# Mutating a nanobody against a Fusobacterium WG repeat-containing protein

The target is a WG repeat-containing protein from Fusobacterium, possibly a single domain of it: MIKLLIALIMMTTTLFGGDFIKINNFIVEEVPIKRKLENHKIVRVVDGDQASIGLYGIVDSKNNFITKPNNMLIAIKSNYIYLVDIDYREGMMTKDGKWIGEMGVYNYKDKESQMYSELKDKTERDLIIIYKKDGRKFLYGYLNFDGKVQIPMIYDEVNFFSEDLAAVKLNGKWGYINKNGDKVIDFKYSKAGSFQKGEALVRLDGKEFYINKLGNKKAVKSFFRNRKQNISDFFYSIKHMLSSLWSENIKEK

The starting nanobody, numbered sequentially along its chain: EVQVVESGGGLVQPGGSLRLSCAASGFTDSASSQDIAWYRQAPGNQHERVAIILSNGGTFYPDSVKGRFTISRDNAKNTGYLQMNSLKSEDTAVYYCARTVRRGSSGPFESYWGQGTQVTVSS

Structure prediction before any mutation:
């Protein structure tokens, strides 16, 4: 019944001249998005050989595929497009269609912080977290938007850059680096958060406290001032990130 | 401990049918969050993915098996299936099941493979 209903819907749309387009062996439909990409469309395969039905691709203004129509995920983020194909290769491109990393070149960590509305005041482009497998563990580093590895994949764990610093873990301890990869705050913490309003929450010797960008401990009252607001912002940001992951480009507009 | 076990291989005549099963156990993730794929390898050849069913139900088949092979899943039994019809001698290979999950929303993809089951198509 569900398969017959889906087939009837597709036939009805074709008969009424919907947005179906034939490209090579595929019949695709444009995926409506809230904010139109400048020179590109996201398409979904709706008919053709069985090989790609329900998968996605990106086409240029002349309806040529920029990506194979074999992607199980295409996510439009604030600064880039993230793709995953059926071989679990990951890709990333600018919103004007230039590859930052072609399919399978890099592995990416989730980009929630790049989508957080509370990070809208960032005037600099944040670096992209990449990783590689090293035996049974993963090592993390950072890619720039020109597609070059700016900070090598040597860290056990990393955070996104915030206020020009990123918390990174090396040999089991957290410290902070700048966008050139220089150590700014020594590796000594068991936990380390991102900087917001010049402060970051860290843990040392079982105690949590805030530090400034020089690594100096802040007063206890400053710690209590920020706690309630940060929890609220965190939940709001998670909610928006989850919503954008499930939109699949169809909720824009 | 995660285990993936294939079964249902064997000897069959050209034009015949077989149904392969892929049972899994030991996953902490639900069966519905896994992708299931079947690969085959004949001696001297590279692995070929012959079917995949995604956690969202999407499927993909290469031209070599399209229309003859059908992948399906029973999430309650944590089992995937490959129905192989109209078998040809060139379908002779060891068939492997792979189960893939993404650890959390931002973690790596992890794949778990079975040991393989032999399919021989011969008169």
């Amino acid at each position: 019944m569900i398969k017959l209903l889906i087939a009837l819907i597709m036939m009805t749309t074709t008969l009424f001249g919907g947005d179906f387009i034939k490209i090579n062996n595929f019949i695709v439909e444009e995926v409506p998005i809230k904010r139109k990409l400048e020179n590109h469309k996201i398409v979904r395969v709706v008919d053709g050989d069985q090989a790609s039905i329900g998968l996605y691709g990106i086409v240029d203004s002349k309806n040529n595929f920029i990506t194979k129509p074999n992607n199980m995920l295409i996510a439009i983020k604030s600064n880039y497009i993230y793709l995953v194909d059926i071989d679990y290769r990951e890709g990333m491109m600018t919103k004007d269609g230039k590859w930052i990393g072609e399919m399978g070149v890099y592995n990416y960590k989730d980009k929630e912080s790049q989508m957080y509305s509370e990070l809208k005041d960032k005037t600099e482009r944040d670096l992209i977290i990449i990783y590689k497998k090293d035996g049974r563990k993963f090592l993390y580093g950072y890619l720039n938007f020109d597609g070059k590895v700016q900070i090598p994949m040597i860290y056990d764990e990393v955070n996104f850059f915030s206020e020009d610093l990123a918390a990174v873990k090396l040999n089991g301890k957290w410290g902070y680096i700048n966008k050139n990869g220089d150590k700014v705050i020594d590796f000594k913490y068991s936990k380390a958060g991102s900087f917001q309003k010049g402060e970051a929450l860290v843990r040392l010797d079982g105690k949590e406290f805030y530090i400034n960008k020089l690594g100096n401990k802040k007063a206890v009252k400053s710690f209590f001032r920020n706690r309630k607001q940060n929890i609220s912002d965190f939940f709001y940001s998670i909610k928006h990130m989850l919503s954008s992951l499930w939109s699949e480009n169809i909720k824009e507009k | 401990e995660v285990q993936v076990v294939e079964s249902g291989g064997g000897l069959v005549q050209p034009g015949g049918s077989l149904r392969l099963s892929c049972a899994a156990s030991g996953f902490t993730d639900s069966a519905s969050s896994q992708d299931i794929a079947w690969y085959r390898q004949a001696p001297g050849n590279q692995h070929e993915r012959v079917a995949i069913i995604l956690s969202n139900g999407g499927t993909f088949y290469p031209d070599s098996v399209k229309g003859r092979f059908t992948i399906s899943r029973d999430n309650a039994k944590n089992t995937g299936y490959l129905q192989m019809n109209s078998l040809k001698s060139e379908d002779t290979a060891v068939y492997y099941c792979a189960r893939t999950v993404r650890r959390g929303s931002s973690g790596p993809f992890e794949s778990y493979w079975g040991q393989g089951t032999q399919v021989t198509v011969s008169s």

However plausible they look, the structures and binding effects described here are computed predictions, not measurements.

1. What happens when the binder's CDR3 takes Thr100Ile and Phe109Leu together? The pair is predicted to be strongly deleterious, so the starting sequence remains the working design. Originally, Thr100 rests against target Tyr88, and Phe109 against target Val84 and Tyr88. The mutant cannot be placed reliably on the target. Losing the hydroxyl, the aromatic ring or both may be responsible.

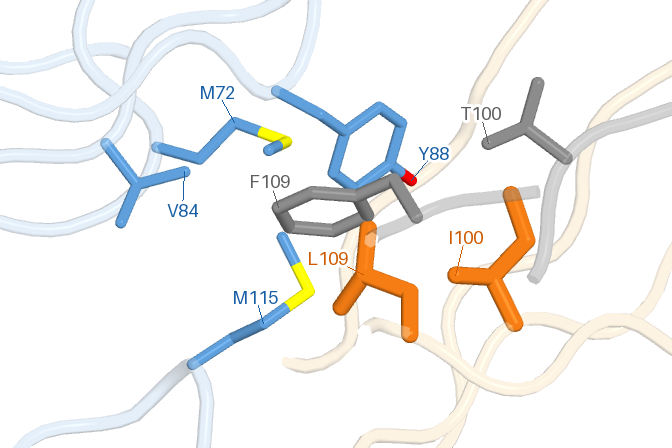
Phe109Leu and Thr100Ile near target Met72, Val84, Tyr88 and Met115, with old side chains in gray, new ones in orange and target residues in blue. The close-ups each come from a single predicted structure, whose polar contacts are dashed; a bond that most other predictions lack is treated as absent in the text.

2. How does Asp35Asn, which removes a charge from CDR1, fare? It is predicted to be neutral and is not kept. Binder Asp35 both hydrogen-bonds to target Tyr88 and packs against it, while asparagine retains just the hydrogen bond. A neutral amide apparently serves this tyrosine about as well as a carboxylate.

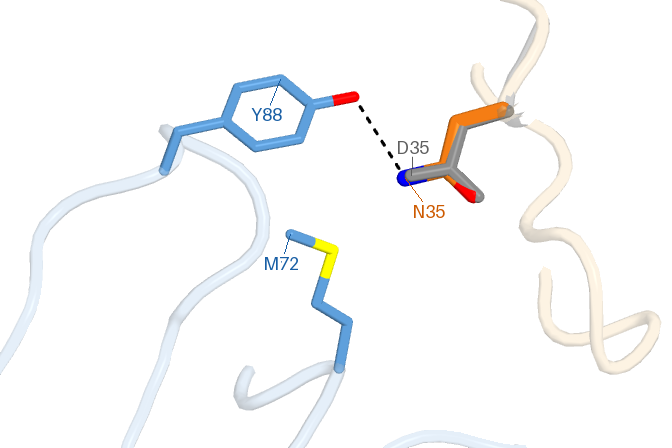
Asp35Asn beside target Met72 and Tyr88, with the old binder laid onto the new pose.

3. What do Asp35Ile in CDR1 and Phe109Ile in CDR3 do together? The variant scores far below the working design and is dropped. Both original residues meet target Tyr88, and isoleucine offers neither the aspartate's hydrogen bond nor the phenylalanine's flat face. Either loss could matter, but there is no dependable model of the new complex to examine.

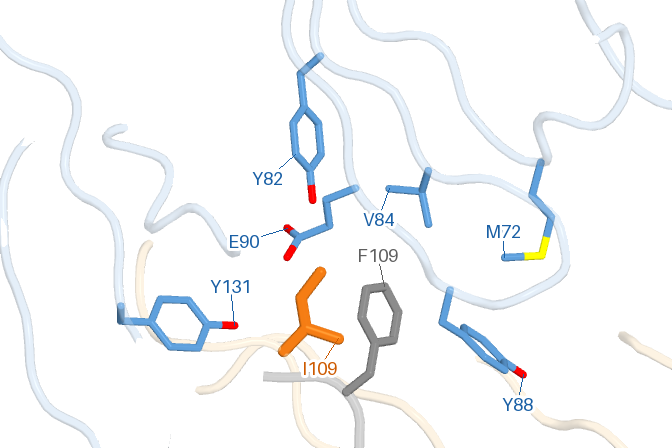
Phe109Ile among target Met72, Tyr82, Val84, Tyr88, Glu90 and Tyr131.

4. What follows from Tyr61Asn in CDR2 with Arg102Tyr in CDR3? The modelled interface deteriorates severely, and neither mutation is kept. Binder Tyr61 normally lies against target Gln50, while Arg102 hydrogen-bonds to target Tyr82 and forms a salt bridge with target Glu90. Tyrosine cannot supply that charge pairing. This is one plausible cause, though the mutant's placement is uncertain and the two effects cannot be separated.

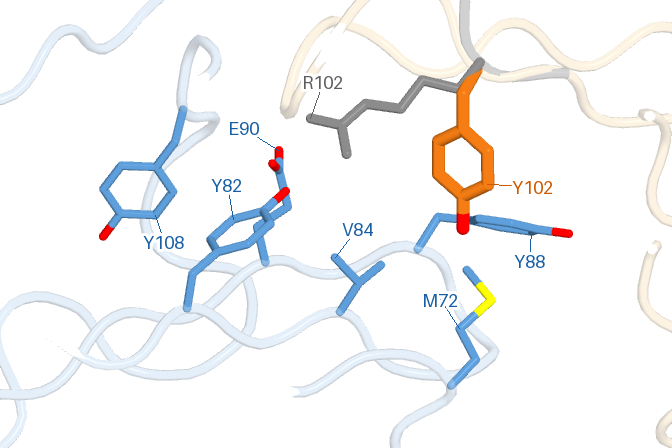
Arg102Tyr near target Tyr82, Tyr88 and Glu90, with the variant laid onto the earlier design's pose.

5. What is the effect of Thr59Tyr in CDR2? The modelled interface improves greatly, and this becomes the working design. Threonine only grazes target Ala51 and Ile53. Tyrosine packs against Ile53 and forms a backbone-to-backbone hydrogen bond with it, while binder Tyr61 gains a similar bond to target Ala51. The pattern resembles the pairing of two β-strands, suggesting that the larger ring helps seat CDR2 along this target strand.

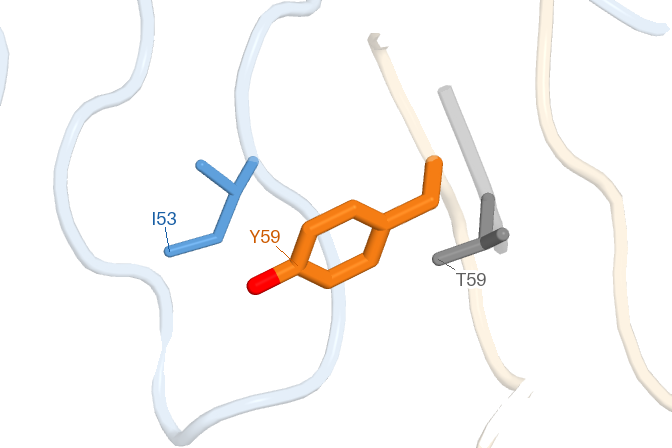
Thr59Tyr beside target Ile53.

6. How does CDR2 respond to Asn56Asp plus Tyr61Arg? The combination is predicted to be highly deleterious and is discarded. Binder position 56 makes only glancing contact with either side chain. Arg61 merely brushes target Gln50 and Ala51, without Tyr61's backbone bond. Binder Phe60 also loses its packing with target Ser52, and Lys66 with target Ala51, although binder Ile52 gains contact with target Ile86. The strand pairing seems to loosen, but neither mutation is tested alone.

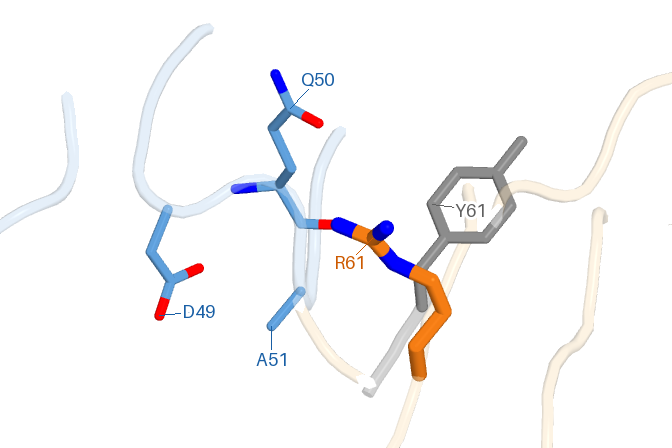
Tyr61Arg near target Asp49, Gln50 and Ala51.

7. What if Phe60Gly removes a CDR2 side chain? The result scores far below the working design, so Phe60 stays. In the working design its ring sits against target Ser52, Leu55 and Ile86, whereas glycine scarcely reaches target Gln50 and Ala51. Binder Tyr61's backbone bond to Ala51 disappears too, as does Lys66's packing there. The ring probably fills a largely hydrophobic patch, and glycine's flexibility may further unsettle its neighbours.

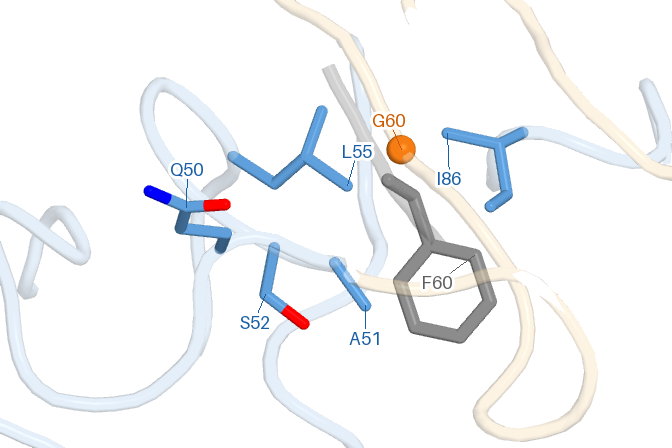
Phe60Gly with target Gln50, Ala51, Ser52, Leu55 and Ile86.

8. Where do Phe60Arg in CDR2 and Pro108Leu in CDR3 lead? The modelled interface deteriorates sharply, and both are dropped. Binder Pro108 only skims target Tyr131, though it may shape the loop. Arg60 would bring a charge to where the ring meets target Leu55 and Ile86, probably a poor match. With no trustworthy arrangement for the double mutant, both explanations remain open.

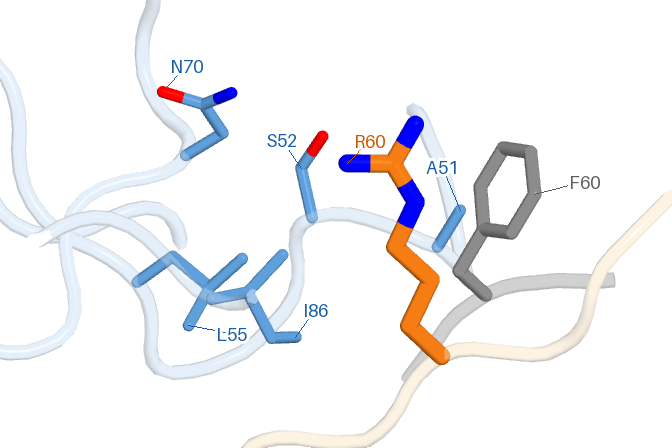
Phe60Arg near target Ala51, Ser52, Leu55, Asn70 and Ile86.

9. What comes of Gly58Gln in CDR2 with Arg102Glu in CDR3? This pair is predicted to be strongly deleterious and is not adopted. Binder Gly58 lightly touches target Ile53 and Gly54. Reversing the charge at 102 might ease repulsion from nearby target Lys111, but would also replace the salt bridge to target Glu90 with two facing acids. The model finds no convincing binding mode, and the loss of glycine's flexibility could also contribute.

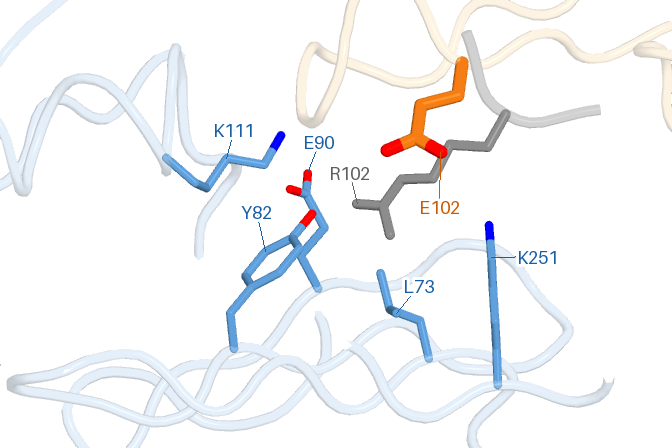
Arg102Glu near target Tyr82, Glu90 and Lys111.

10. How do Tyr59Ile in CDR2 and Thr100Val in CDR3 compare with the working design? Together they score far below it and are discarded. Val100 still packs against target Tyr88, but Ile59 loses Tyr59's hold on target Ile53 and finds no lasting partner. Binder Phe60, Tyr61 and Lys66 lose contacts with target Ser52 or Ala51, while binder Ile52 gains one with Tyr88. The losses cluster around position 59, although a cost from valine cannot be excluded.

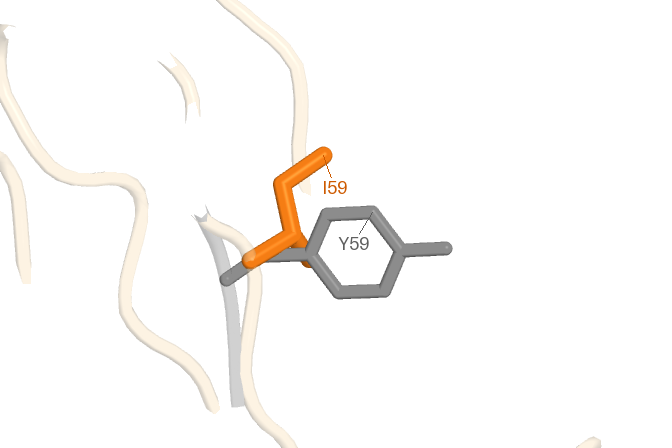
Tyr59Ile, with the old binder laid onto the new pose.

11. What does Phe109Leu do on its own? The modelled interface deteriorates greatly, and Phe109 is retained. Leucine keeps contact with target Tyr88 but loses target Val84, and the nanobody shifts. Binder Asp35 stops packing against Tyr88, and Arg102 loses its hydrogen bond to target Tyr82. New packing between binder Ile52 and target Ile86 does not compensate. Hydrophobicity alone appears insufficient at this CDR3 position, which seems to need the breadth of a ring.

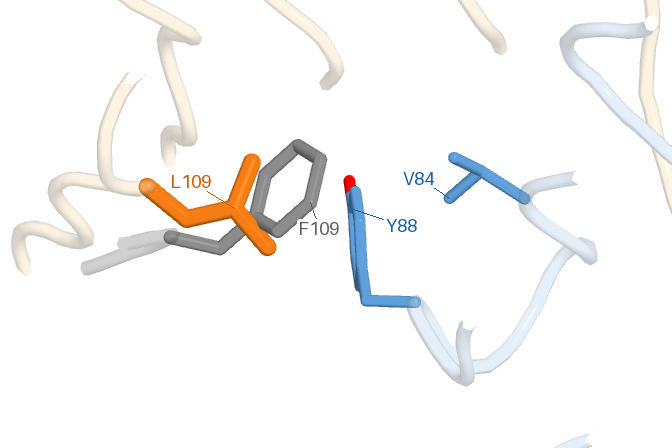
Phe109Leu beside target Val84 and Tyr88.

12. What happens when Asp35Asn is combined with Ser105Gly in CDR3? The pair is predicted to be beneficial, and both mutations enter the working design. Asn35 again keeps the hydrogen bond to target Tyr88 without the packing. Binder position 105 has no persistent contact before or after, while binder Leu54 gains packing against target Leu55. Because Asp35Asn is neutral in round 2, glycine may help by letting the loop relax. That test lacks Tyr59, however, and the contacts do not clearly explain the gain.

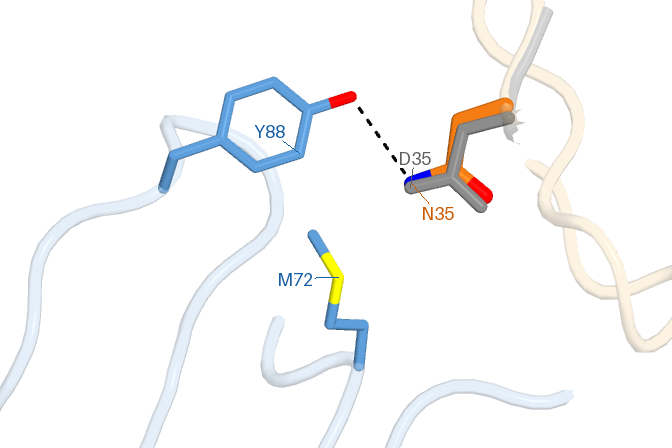
Asp35Asn with target Met72 and Tyr88.

13. How do two smaller CDR2 side chains, from Ile52Val and Tyr61Ser, fare? The variant scores far below the working design and is set aside. Val52 loses Ile52's faint contacts with target Ile86 and Tyr88. Ser61 gives up both the packing and the backbone bond with target Ala51. The nanobody shifts, gaining CDR3 contacts with target Tyr108 and Glu90 but losing others made by its own Arg49, Leu54 and Tyr59. Tyr61's ring may steady the strand pairing, though Ile52 could also provide support.

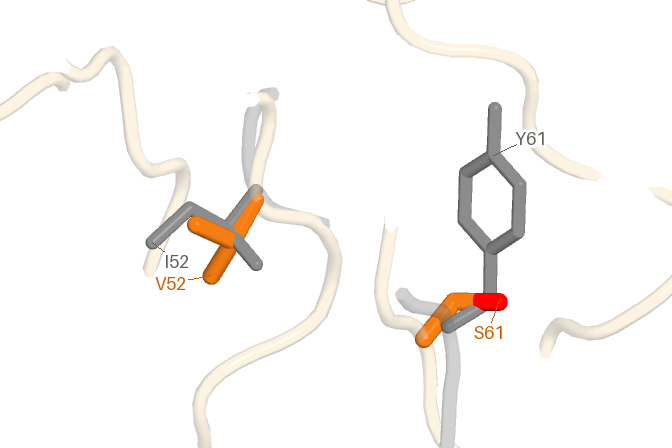
Tyr61Ser and Ile52Val, with the old binder laid onto the new pose.

14. What is the effect of adding a methyl group to CDR3 through Ser106Thr? The mutation is predicted to be neutral and is not carried forward. Serine just brushes target Glu112, and threonine just brushes target Asp110. This position seems too peripheral for so small a change to matter.

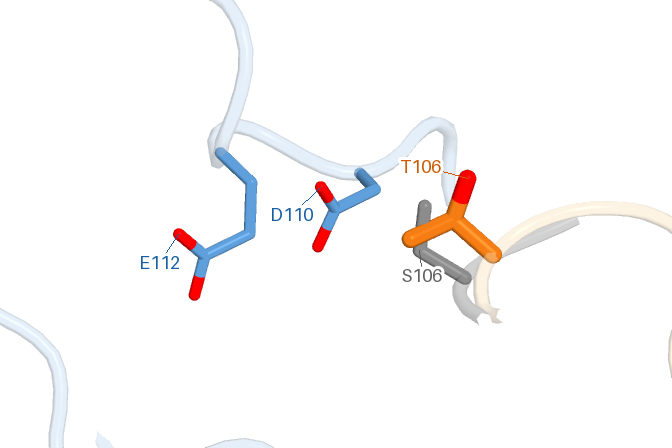
Ser106Thr near target Asp110 and Glu112.

15. How does CDR3 take Phe109Trp? It scores about level with the working design, which keeps phenylalanine. Both rings lie against target Met72, Val84 and Tyr88, and added packing between binder Ile52 and target Ile86 brings no clear benefit. Alongside the leucine result, this suggests that the patch prefers an aromatic face and tolerates a larger one.

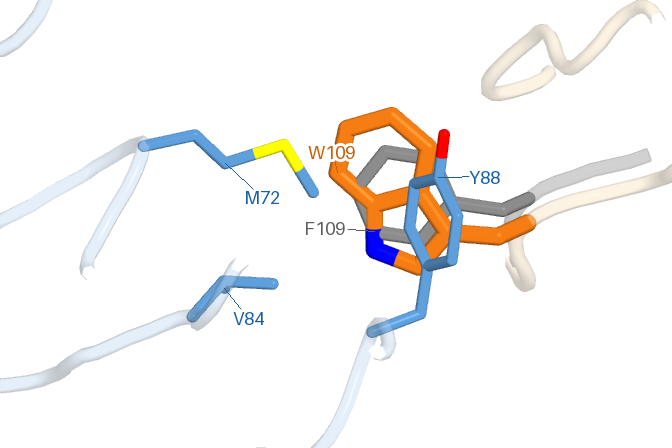
Phe109Trp against target Met72, Val84 and Tyr88.

16. What does Tyr59Arg do in CDR2? It is predicted to be strongly deleterious, so tyrosine stays. Arginine preserves the backbone bond to target Ile53 but loses the ring's packing against target Ser52 and Ile53. Binder Phe60 also loses packing with Ser52, and Tyr61 and Lys66 with target Ala51. The backbone bond alone is apparently not enough, and the ring probably helps hold the whole segment close.

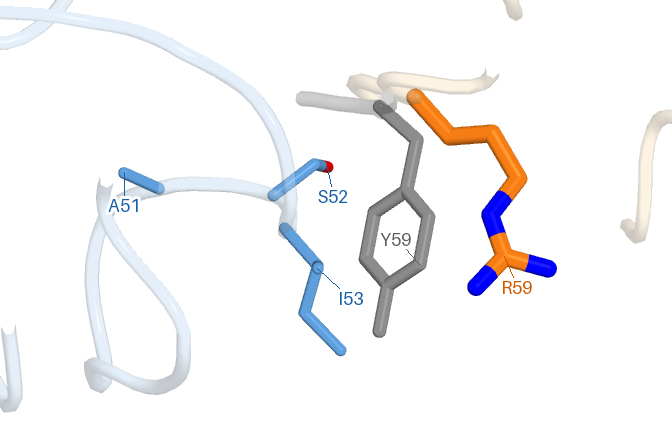
Tyr59Arg beside target Ala51, Ser52 and Ile53.

17. What results from Asn56Phe in CDR2 with Thr100Ile in CDR3? The modelled interface deteriorates steeply, and neither is kept. Phe56 packs against target Tyr56, which asparagine only grazes. Ile100 still meets target Tyr88 but lacks the hydrogen bond that Thr100 makes to it in the working design. Binder Tyr59 and Lys66 lose packing with target Ser52 and Ala51, respectively. The missing hydroxyl or a nudge to CDR2 from the new ring could each be the cause.

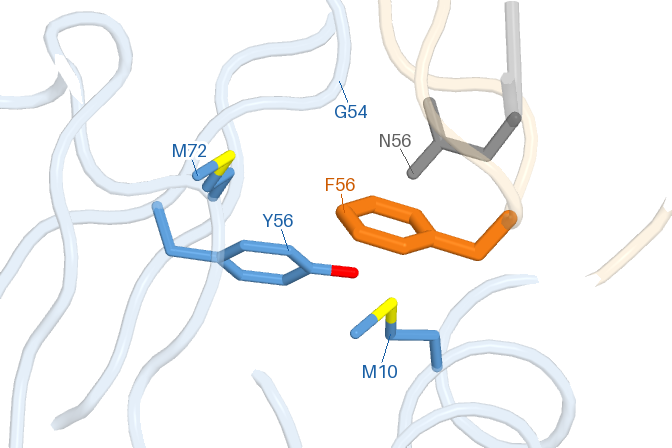
Asn56Phe near target Met10, Gly54, Tyr56 and Met72.

The best design overall carries Asp35Asn, Thr59Tyr and Ser105Gly, scores far above the start, and has a confidently modelled interface: EVQVVESGGGLVQPGGSLRLSCAASGFTDSASSQNIAWYRQAPGNQHERVAIILSNGGYFYPDSVKGRFTISRDNAKNTGYLQMNSLKSEDTAVYYCARTVRRGGSGPFESYWGQGTQVTVSS

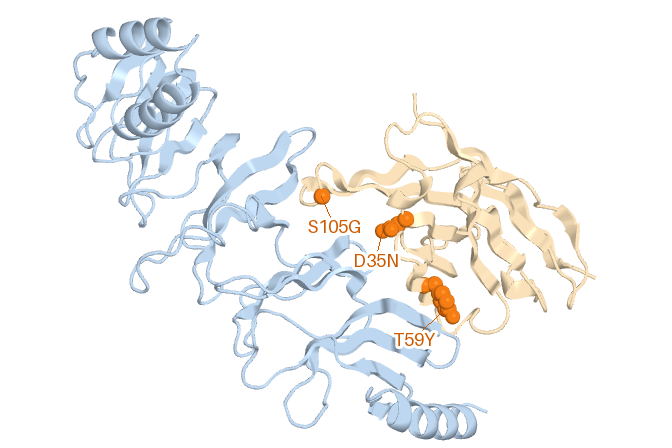
The whole final complex, with the target in pale blue, the binder in pale orange and side chains that differ from the start as orange spheres.

The predictions favor a binder whose CDR2 pairs with the target strand from Ala51 to Ile53 and covers it with aromatic side chains. Binder Tyr59 and Tyr61 supply backbone hydrogen bonds and packing, while Phe60 lies against target Ser52, Leu55 and Ile86. Binder Leu54 adds hydrophobic contact with target Leu55 and Met72.

Around target Tyr88, they favor phenylalanine or tryptophan at binder position 109, accompanied by small hydrogen-bonding residues: asparagine or aspartate at 35 and threonine at 100. Binder Arg49, Lys66 and Arg102 pair with target Asp87, Asp49 and Glu90, respectively, although no round isolates the value of these positive charges.

The changes most clearly predicted to weaken binding are losses of the rings at binder positions 59, 60 and 109. Replacing Tyr61, Thr100 or Arg102 also looks best avoided, though that evidence comes only from paired mutations.